A threonine, partway along a helix, sits at the middle of the site we are looking at. It belongs to our target, an antibiotic biosynthesis monooxygenase from Nocardia, and the binder facing it is a nanobody. Every structure here is a prediction, and every effect on binding is computed from those structures rather than measured.

Here is the target: MPNIQLSAVIEIRPEFIADFERTVDDLTTAAAAEPGLLEYRIWRDRTDPHRFLILERYLDQQALDTHRALPTVQAFVTALPTWLAISSRAALHTTEEFGTIPLNTAVPTQS

And here is the starting nanobody: EVQLVESGGGLVQAGGSLRLSCVASGITSGLQVMAWYRQPPGNERDWVATISDVGIKYADSVKGRFTVSRDNAKNTLYLQMNSLEPEDTATYYCWDLYRFIWGQGTLVTVSS

Co-folded model of the target and the binder:
């Protein structure tokens, strides 16, 4: 059963940055309690402090639907158009299971 | 699959009213987060209002004149537009924020 991934690039108007950051901090904290929510991360663009990438990965469609029904999630999405500086760009797709690149533990590090 | 069909547009005199409808088909999770946008002739699409299970937000240009509502039993989103002015002339679109689906639009023309 492939996972579902959502990624969104957003740019937040300067006057709403504080509201945005507080809201996503609350969402990220709440995400730890959602058993079908496999990854919920928000990155800031290195060159634009008002631009963010939101990455979400869900076990399946039901996990995504459950997340989307949460009042906190709906409040965020309801407010988002008022906060955007530009139109957001989002992608929703199915994914194969991700692997990891193991650390190279055989080579000692030098200070 | 999921489709959105707007209706209710037409010609109306300034100061008049119209009610737009957006019927969603193929929805299995109900209407969750829906929005109205409008595109004035020769211009970009502008946000009008968003409705969800937890609240409603309006663009400043329409507050007090437009009311968004929905009937979940009919999977239908509404936009009641009152005190219409020529500047409200646009093609009106419904938008499913979670599914990234637009309707085809309905034209509203407000004559002076």
């Amino acid at each position: 059963m492939p996972n579902i991934q959502l990624s969104a690039v957003i740019e937040i108007r300067p006057e709403f940055i504080a509201d945005f950051e507080r809201t996503v901090d609350d969402l990220t904290t709440a995400a730890a309690a959602e058993p079908g929510l496999l990854e919920y991360r928000i990155w800031r663009d290195r060159t634009d402090p008002h631009r963010f990438l939101i990455l979400e990965r869900y076990l399946d469609q039901q996990a995504l639907d459950t997340h989307r029904a949460l009042p906190t999630v709906q409040a965020f999405v309801t407010a988002l158009p008022t906060w955007l500086a530009i139109s957001s760009r989002a992608a929703l797709h199915t994914t194969e299971e991700f692997g990891t690149i193991p650390l190279n533990t055989a080579v000692p590090t030098q200070s | 699959e999921v489709q959105l069909v707007e209706s209710g547009g037409g010609l109306v005199q300034a100061g008049g009213s119209l009610r737009l409808s957006c019927v969603a088909s193929g929805i299995t999770s109900g209407l969750q987060v829906m929005a109205w946008y409008r595109q004035p002739p020769g211009n970009e699409r502008d946000w009008v209002a968003t409705i969800s299970d937890v609240g409603i937000k309006y663009a400043d240009s329409v507050k007090g004149r437009f009311t968004v509502s929905r009937d979940n039993a009919k999977n239908t989103l509404y936009l009641q537009m009152n005190s219409l002015e020529p500047e409200d002339t646009a093609t009106y679109y419904c938008w499913d924020l979670y599914r990234f689906i637009w309707g085809q639009g309905t034209l509203v023309t407000v004559s002076s």

Numbering runs sequentially along each chain, with no antibody scheme. That threonine is the target's Thr78, and the nanobody's CDR2 lies over it. The binder's framework Trp47 rests on target Pro81 and Thr82, while CDR3 reaches target Arg68, Val77 and Ala90. All edits are in the binder, and each trial is compared with the running best, at first the starting design.

We begin with Asp53→Leu + Tyr98→Gln, which ranks far worse. Asp53, in CDR2, hydrogen-bonds to target Gln74, and Tyr98, in CDR3, bonds to target Arg68 and lies against it and Val77. The variant has no reliable predicted pose. Removing a polar group and an aromatic ring together may be too much, but we cannot divide the blame.

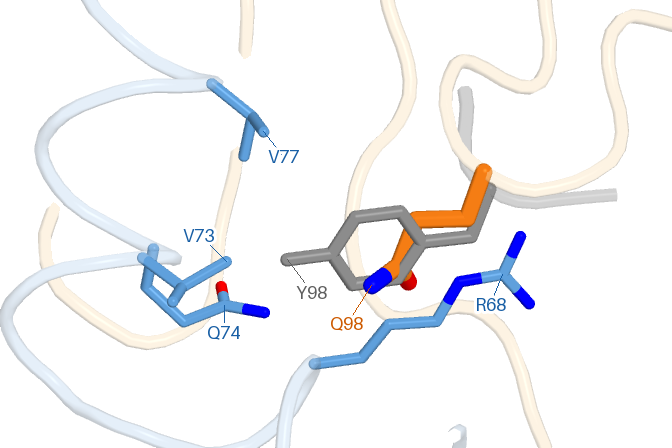
Tyr98→Gln near target Arg68, Val73, Gln74 and Val77, with the old side chain gray, the new one orange and the target's residues blue. Here and below, any dashes link polar atoms that lie close in one sampled model; the discussion ignores those that don't recur across predictions.

Next, Thr50→Val is expected to help. In CDR2, threonine touches only target Thr78, whereas valine also reaches Pro81. The two side chains have almost the same shape, with a methyl replacing a hydroxyl, so the likely benefit is a nonpolar surface against the proline ring. Binder Leu97 also picks up Pro81. This becomes the running best.

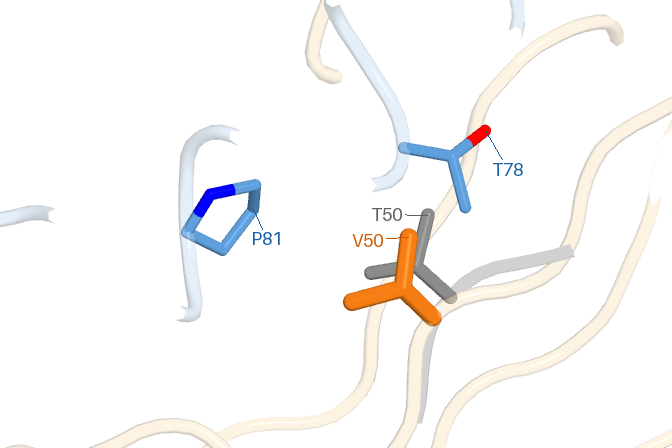
Thr50→Val beside target Thr78 and Pro81.

Now Tyr98→Gln comes alone, and it is predicted to be damaging. Glutamine keeps the hydrogen bonds to target Arg68 but loses the contact with Val77. That suggests the ring's hydrophobic packing matters here, and that hydrogen bonds alone cannot make up for it.

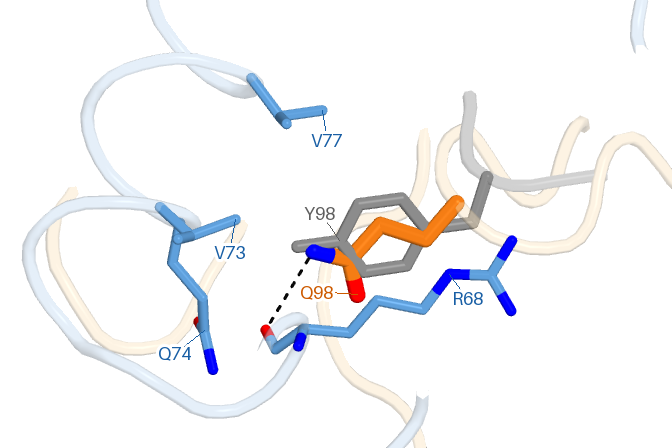
Tyr98→Gln with target Arg68, Val73, Gln74 and Val77.

Ser52→Tyr + Lys57→Tyr ranks far worse. Both positions are in CDR2, where the serine hydrogen-bonds to target Thr78 and the lysine lies along Thr78, Ala79 and Thr82. With the tyrosines, the prediction cannot place the nanobody convincingly. Crowding against the helix is plausible, though either ring could be responsible.

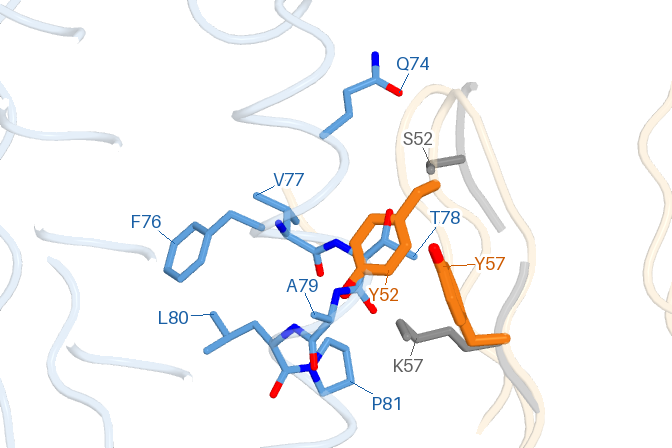
Ser52→Tyr + Lys57→Tyr, laid onto the earlier design's pose, by the target helix around Thr78.

With Val50→His, the change is predicted to be severely damaging. Valine sits against target Thr78 and Pro81, while histidine yields no dependable pose. Its larger, polar ring probably fits poorly in that close space.

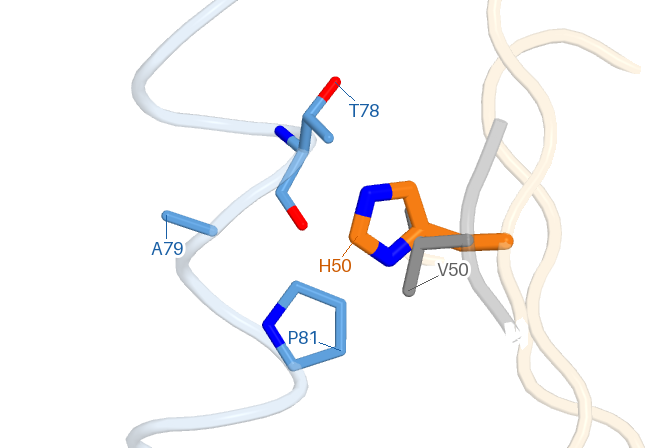
Val50→His near target Thr78, Ala79 and Pro81.

Ser52→Leu is expected to hurt badly. Leucine cannot make the serine's side-chain hydrogen bond to target Thr78, and again no credible complex emerges. The cause could be the missing hydroxyl, the added bulk, or both.

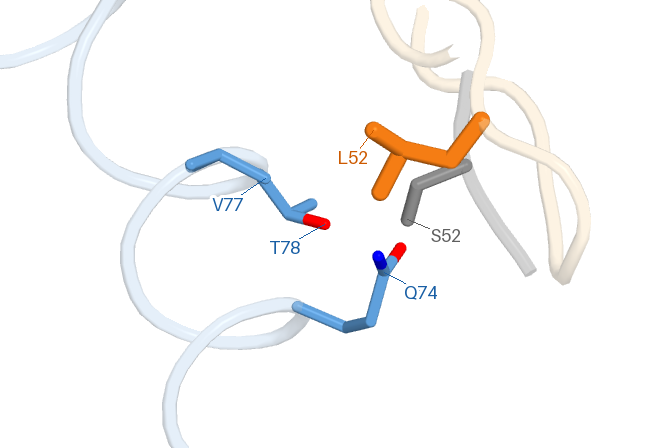
Ser52→Leu near target Gln74, Val77 and Thr78.

Then comes Lys57→Leu + Tyr98→Phe, predicted to be advantageous. Leucine keeps only target Thr78 among the lysine's partners. Phenylalanine gives up the hydrogen bond to the backbone of target Arg68, but its own backbone still bonds to that residue, and its ring now meets Val73 as well as Arg68 and Val77. Elsewhere, binder Tyr37 gains target Pro81 and binder Trp95 gains Leu84, while some contact with Gln74 goes. A more hydrophobic interface may be the reason, although neither edit can take the credit alone. Both enter the running best.

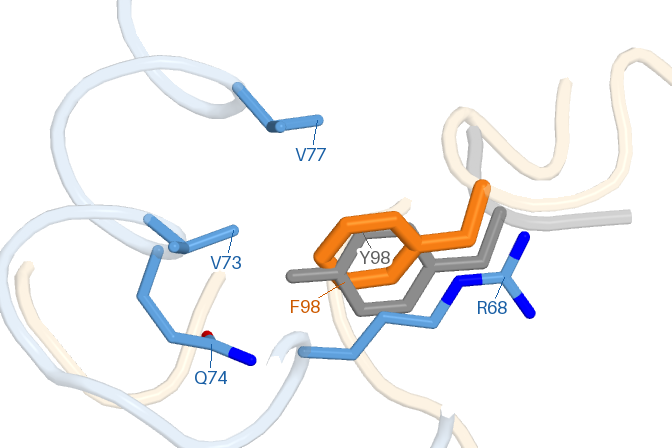
Tyr98→Phe among target Arg68, Val73, Gln74 and Val77.

Gly55→Glu ranks worse. This CDR2 glycine only grazes target Thr78. Glutamate makes real contact with it, but binder Trp95 loses target Leu84. Perhaps the loop needs glycine's flexibility, or the charge is poorly accommodated without a partner.

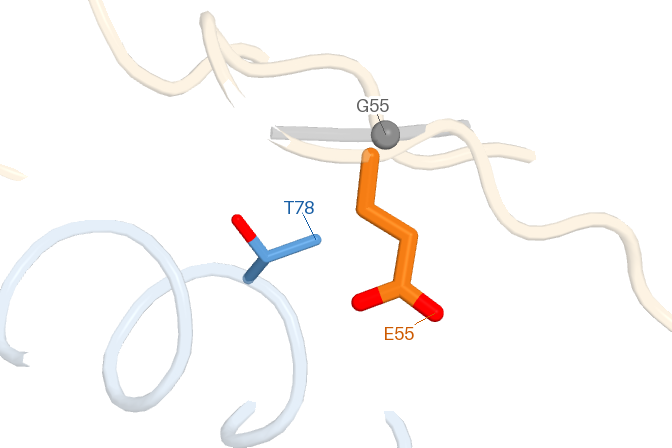
Gly55→Glu next to target Thr78.

Over in CDR3, Phe100→Pro is expected to hurt. The phenylalanine covers a hydrophobic patch made of target Ala8, Ile10, Ala90, Ala91 and Leu92, mostly on strands. Proline reaches only Ala90, and the binder's contacts around target Pro81 rearrange. Uncovering the patch is the likely cost, and proline may also constrain the loop.

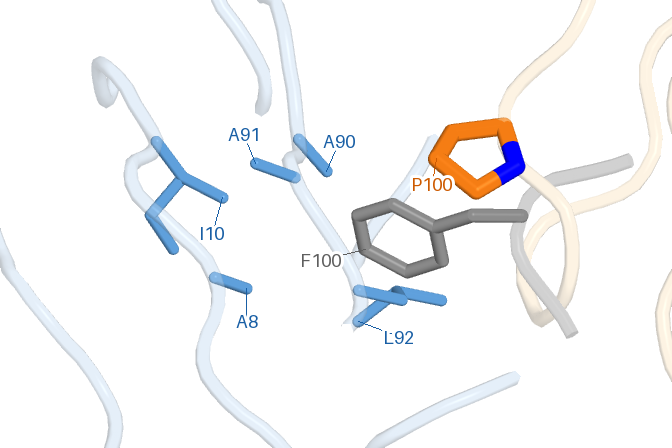
Phe100→Pro with target Ala8, Ile10, Ala90, Ala91 and Leu92.

Leu97→Val ranks better. Both side chains, in CDR3, touch target Val77 and Pro81. The one new feature is that binder Arg99 comes close to target Arg68, a pairing of like charges we would not expect to help. The shorter side chain may sit more comfortably, but the contacts do not explain the gain. The valine joins the running best.

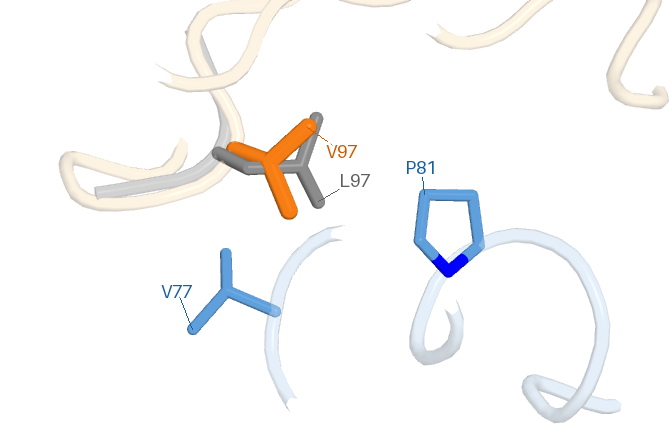
Leu97→Val against target Val77 and Pro81.

Leu57→Ile is predicted to be tolerated, ranking about the same. Isoleucine keeps target Thr78 and adds Thr82, so an extra contact need not bring a benefit. Either branching pattern seems to serve, and the running best keeps leucine.

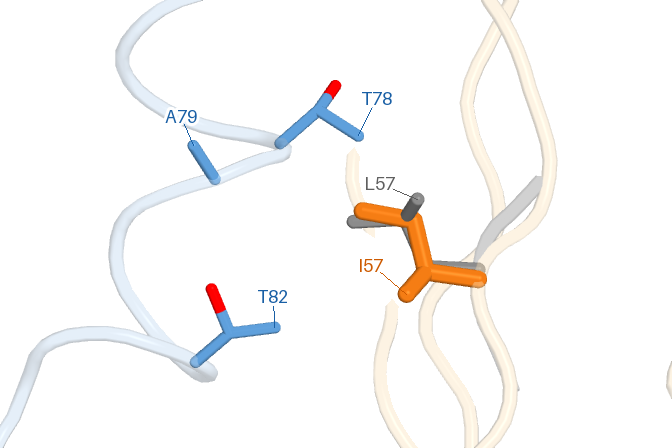
Leu57→Ile by target Thr78, Ala79 and Thr82.

On its own, Ser52→Tyr is predicted to be highly damaging. Tyrosine still touches target Thr78, but the hydrogen bond is gone, and binder Val54 loses target Gln74. As with leucine, a large side chain probably disturbs how CDR2 seats on the helix.

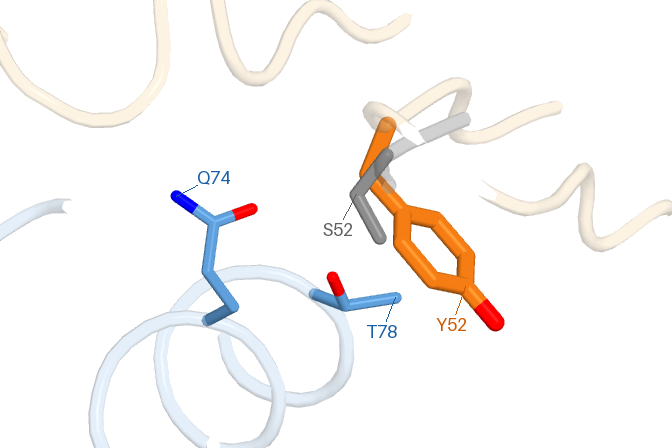
Ser52→Tyr near target Gln74 and Thr78.

The reversal Val50→Thr ranks worse. Threonine holds target Thr78 but lets go of Pro81, and binder Tyr37 loses both Pro81 and its hydrogen bond to target Ser87. We have now seen this swap in both directions, and each time the nonpolar side chain is favored.

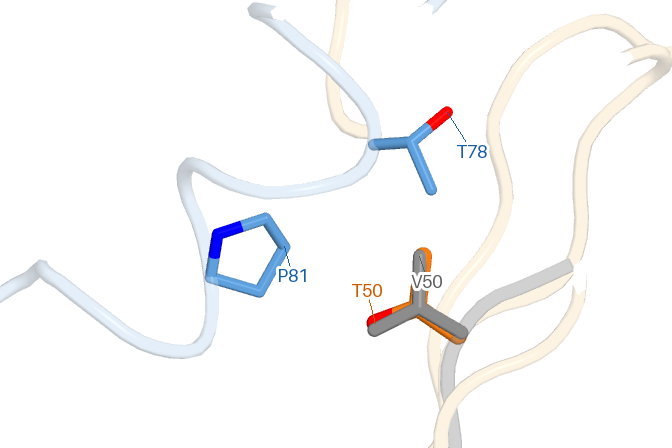
Val50→Thr beside target Thr78 and Pro81.

Val54→Phe + Phe100→Leu is expected to hurt. In CDR2, the new ring touches the same target residues as valine, Gln74 and Ala75. In CDR3, leucine keeps target Ala90, Ala91 and Leu92 but falls short of Ala8 and Ile10. The framework also loses target Ser87 while gaining Ile86. Poorer coverage of the patch would fit the proline result, but the edit at 54 may contribute.

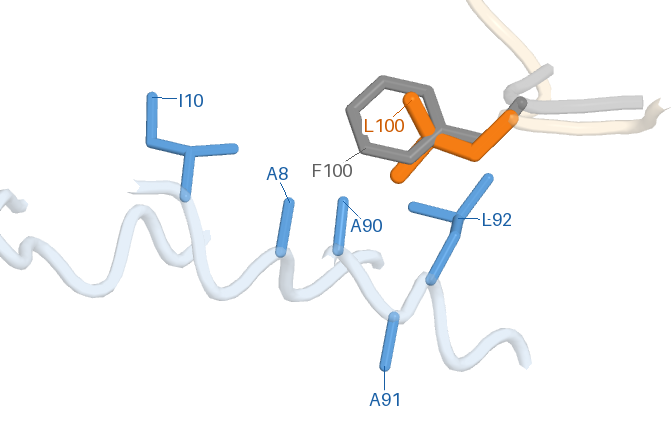
Phe100→Leu with target Ala8, Ile10, Ala90, Ala91 and Leu92.

Phe100→Gln is predicted to be damaging. Glutamine leaves the hydrophobic patch almost entirely, just brushing target Ala90. Binder Tyr37 loses target Ser87, and binder Phe98 loses its backbone bond to target Arg68. An amide is a poor match for this surface, and the ring may also steady neighboring contacts.

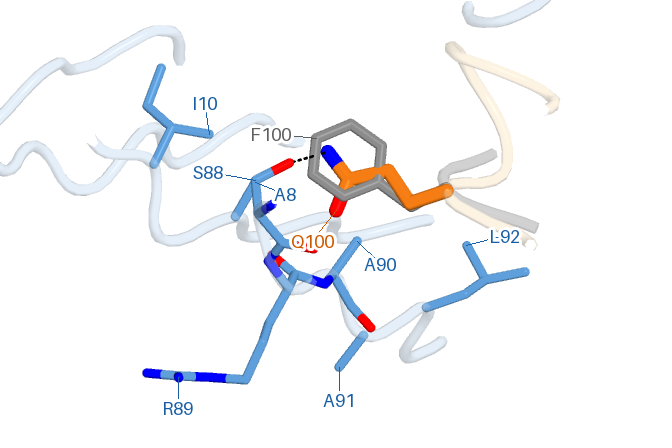
Phe100→Gln near target Ala8, Ile10 and the stretch from Ser88 to Leu92.

Asp53→Asn ranks about level. Although the aspartate bonds to target Gln74 in the starting design, it hardly reaches it in the running best, and asparagine is no different. The charge seems to matter little at this stage, and aspartate stays.

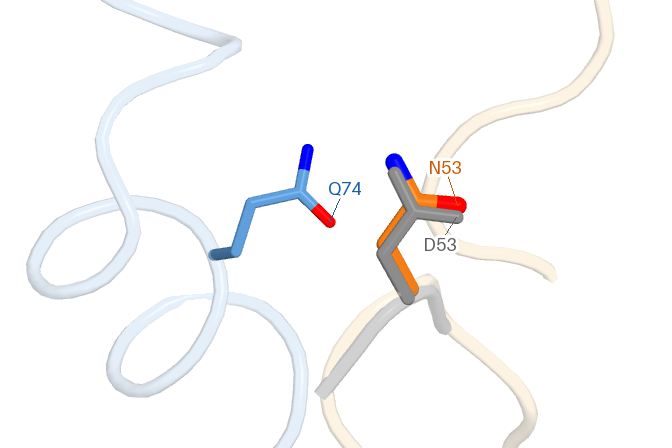
Asp53→Asn near target Gln74.

Ser52→Arg + Leu57→Lys ranks far worse. Arginine keeps both the contact and a hydrogen bond with target Thr78, while lysine leaves Thr78 and only skims Thr82. Binder Val54 loses target Gln74, as it does with tyrosine at 52, and binder Tyr37 loses target Ser87. Bulk at 52 would fit the earlier trials, but we cannot separate it from the lost leucine or the added positive charge.

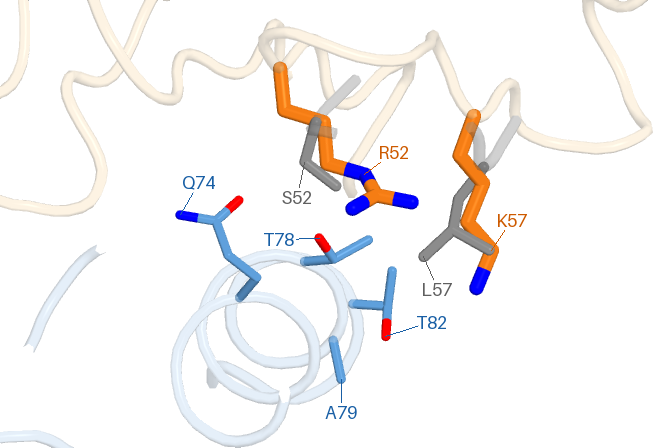
Ser52→Arg + Leu57→Lys with target Gln74, Thr78, Ala79 and Thr82.

Val54→Ile is predicted to be tolerated, with no clear gain or loss. Isoleucine keeps target Gln74 and Ala75 and extends to Thr78. There appears to be room for the extra carbon but no reward for it, so valine stays.

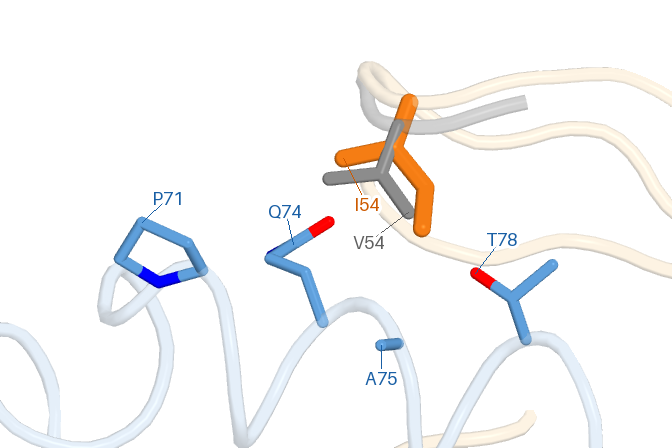
Val54→Ile with target Pro71, Gln74, Ala75 and Thr78.

The best design overall therefore carries Thr50→Val + Lys57→Leu + Leu97→Val + Tyr98→Phe. It ranks far better than the start, and its interface is predicted with confidence.

Here is its sequence: EVQLVESGGGLVQAGGSLRLSCVASGITSGLQVMAWYRQPPGNERDWVAVISDVGILYADSVKGRFTVSRDNAKNTLYLQMNSLEPEDTATYYCWDVFRFIWGQGTLVTVSS

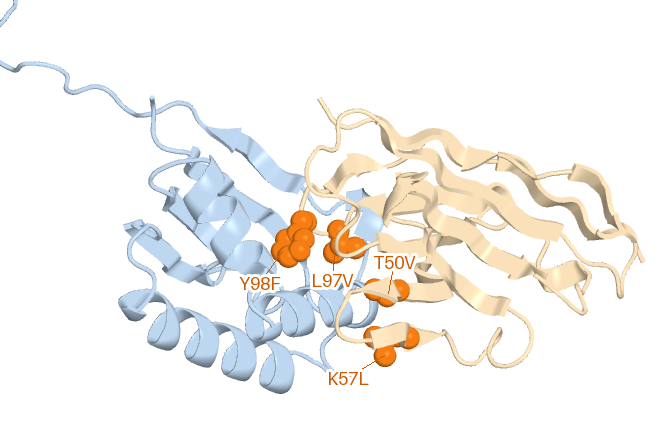
The final complex, with the target pale blue, the binder pale orange and the side chains that differ from the start as orange spheres.

So what does this target want from a binder? Along its helix, the predictions favor compact, nonpolar side chains: valine at binder position 50 against Thr78 and Pro81, valine at 97 against Val77 and Pro81, and leucine or isoleucine at 57. Valine or isoleucine serves at 54. At 52 they favor serine, small and able to hydrogen-bond to Thr78.

They also favor two aromatic rings in CDR3. Binder Phe98 lies against target Arg68, Val73 and Val77, and binder Phe100 covers the patch from target Ala8 and Ile10 to Leu92. The modelled framework adds support, untested by any edit, with binder Trp47 on target Pro81 and Thr82, Tyr37 bonded to target Ser87, and Asp46 in a salt bridge with target Arg13.

The predictions argue against bulk at binder position 52, polar side chains at 50, glutamate in place of Gly55, and giving up either ring. Above all, they favor side chains that fit closely against the helix, since simply touching more of it does not reliably improve a design.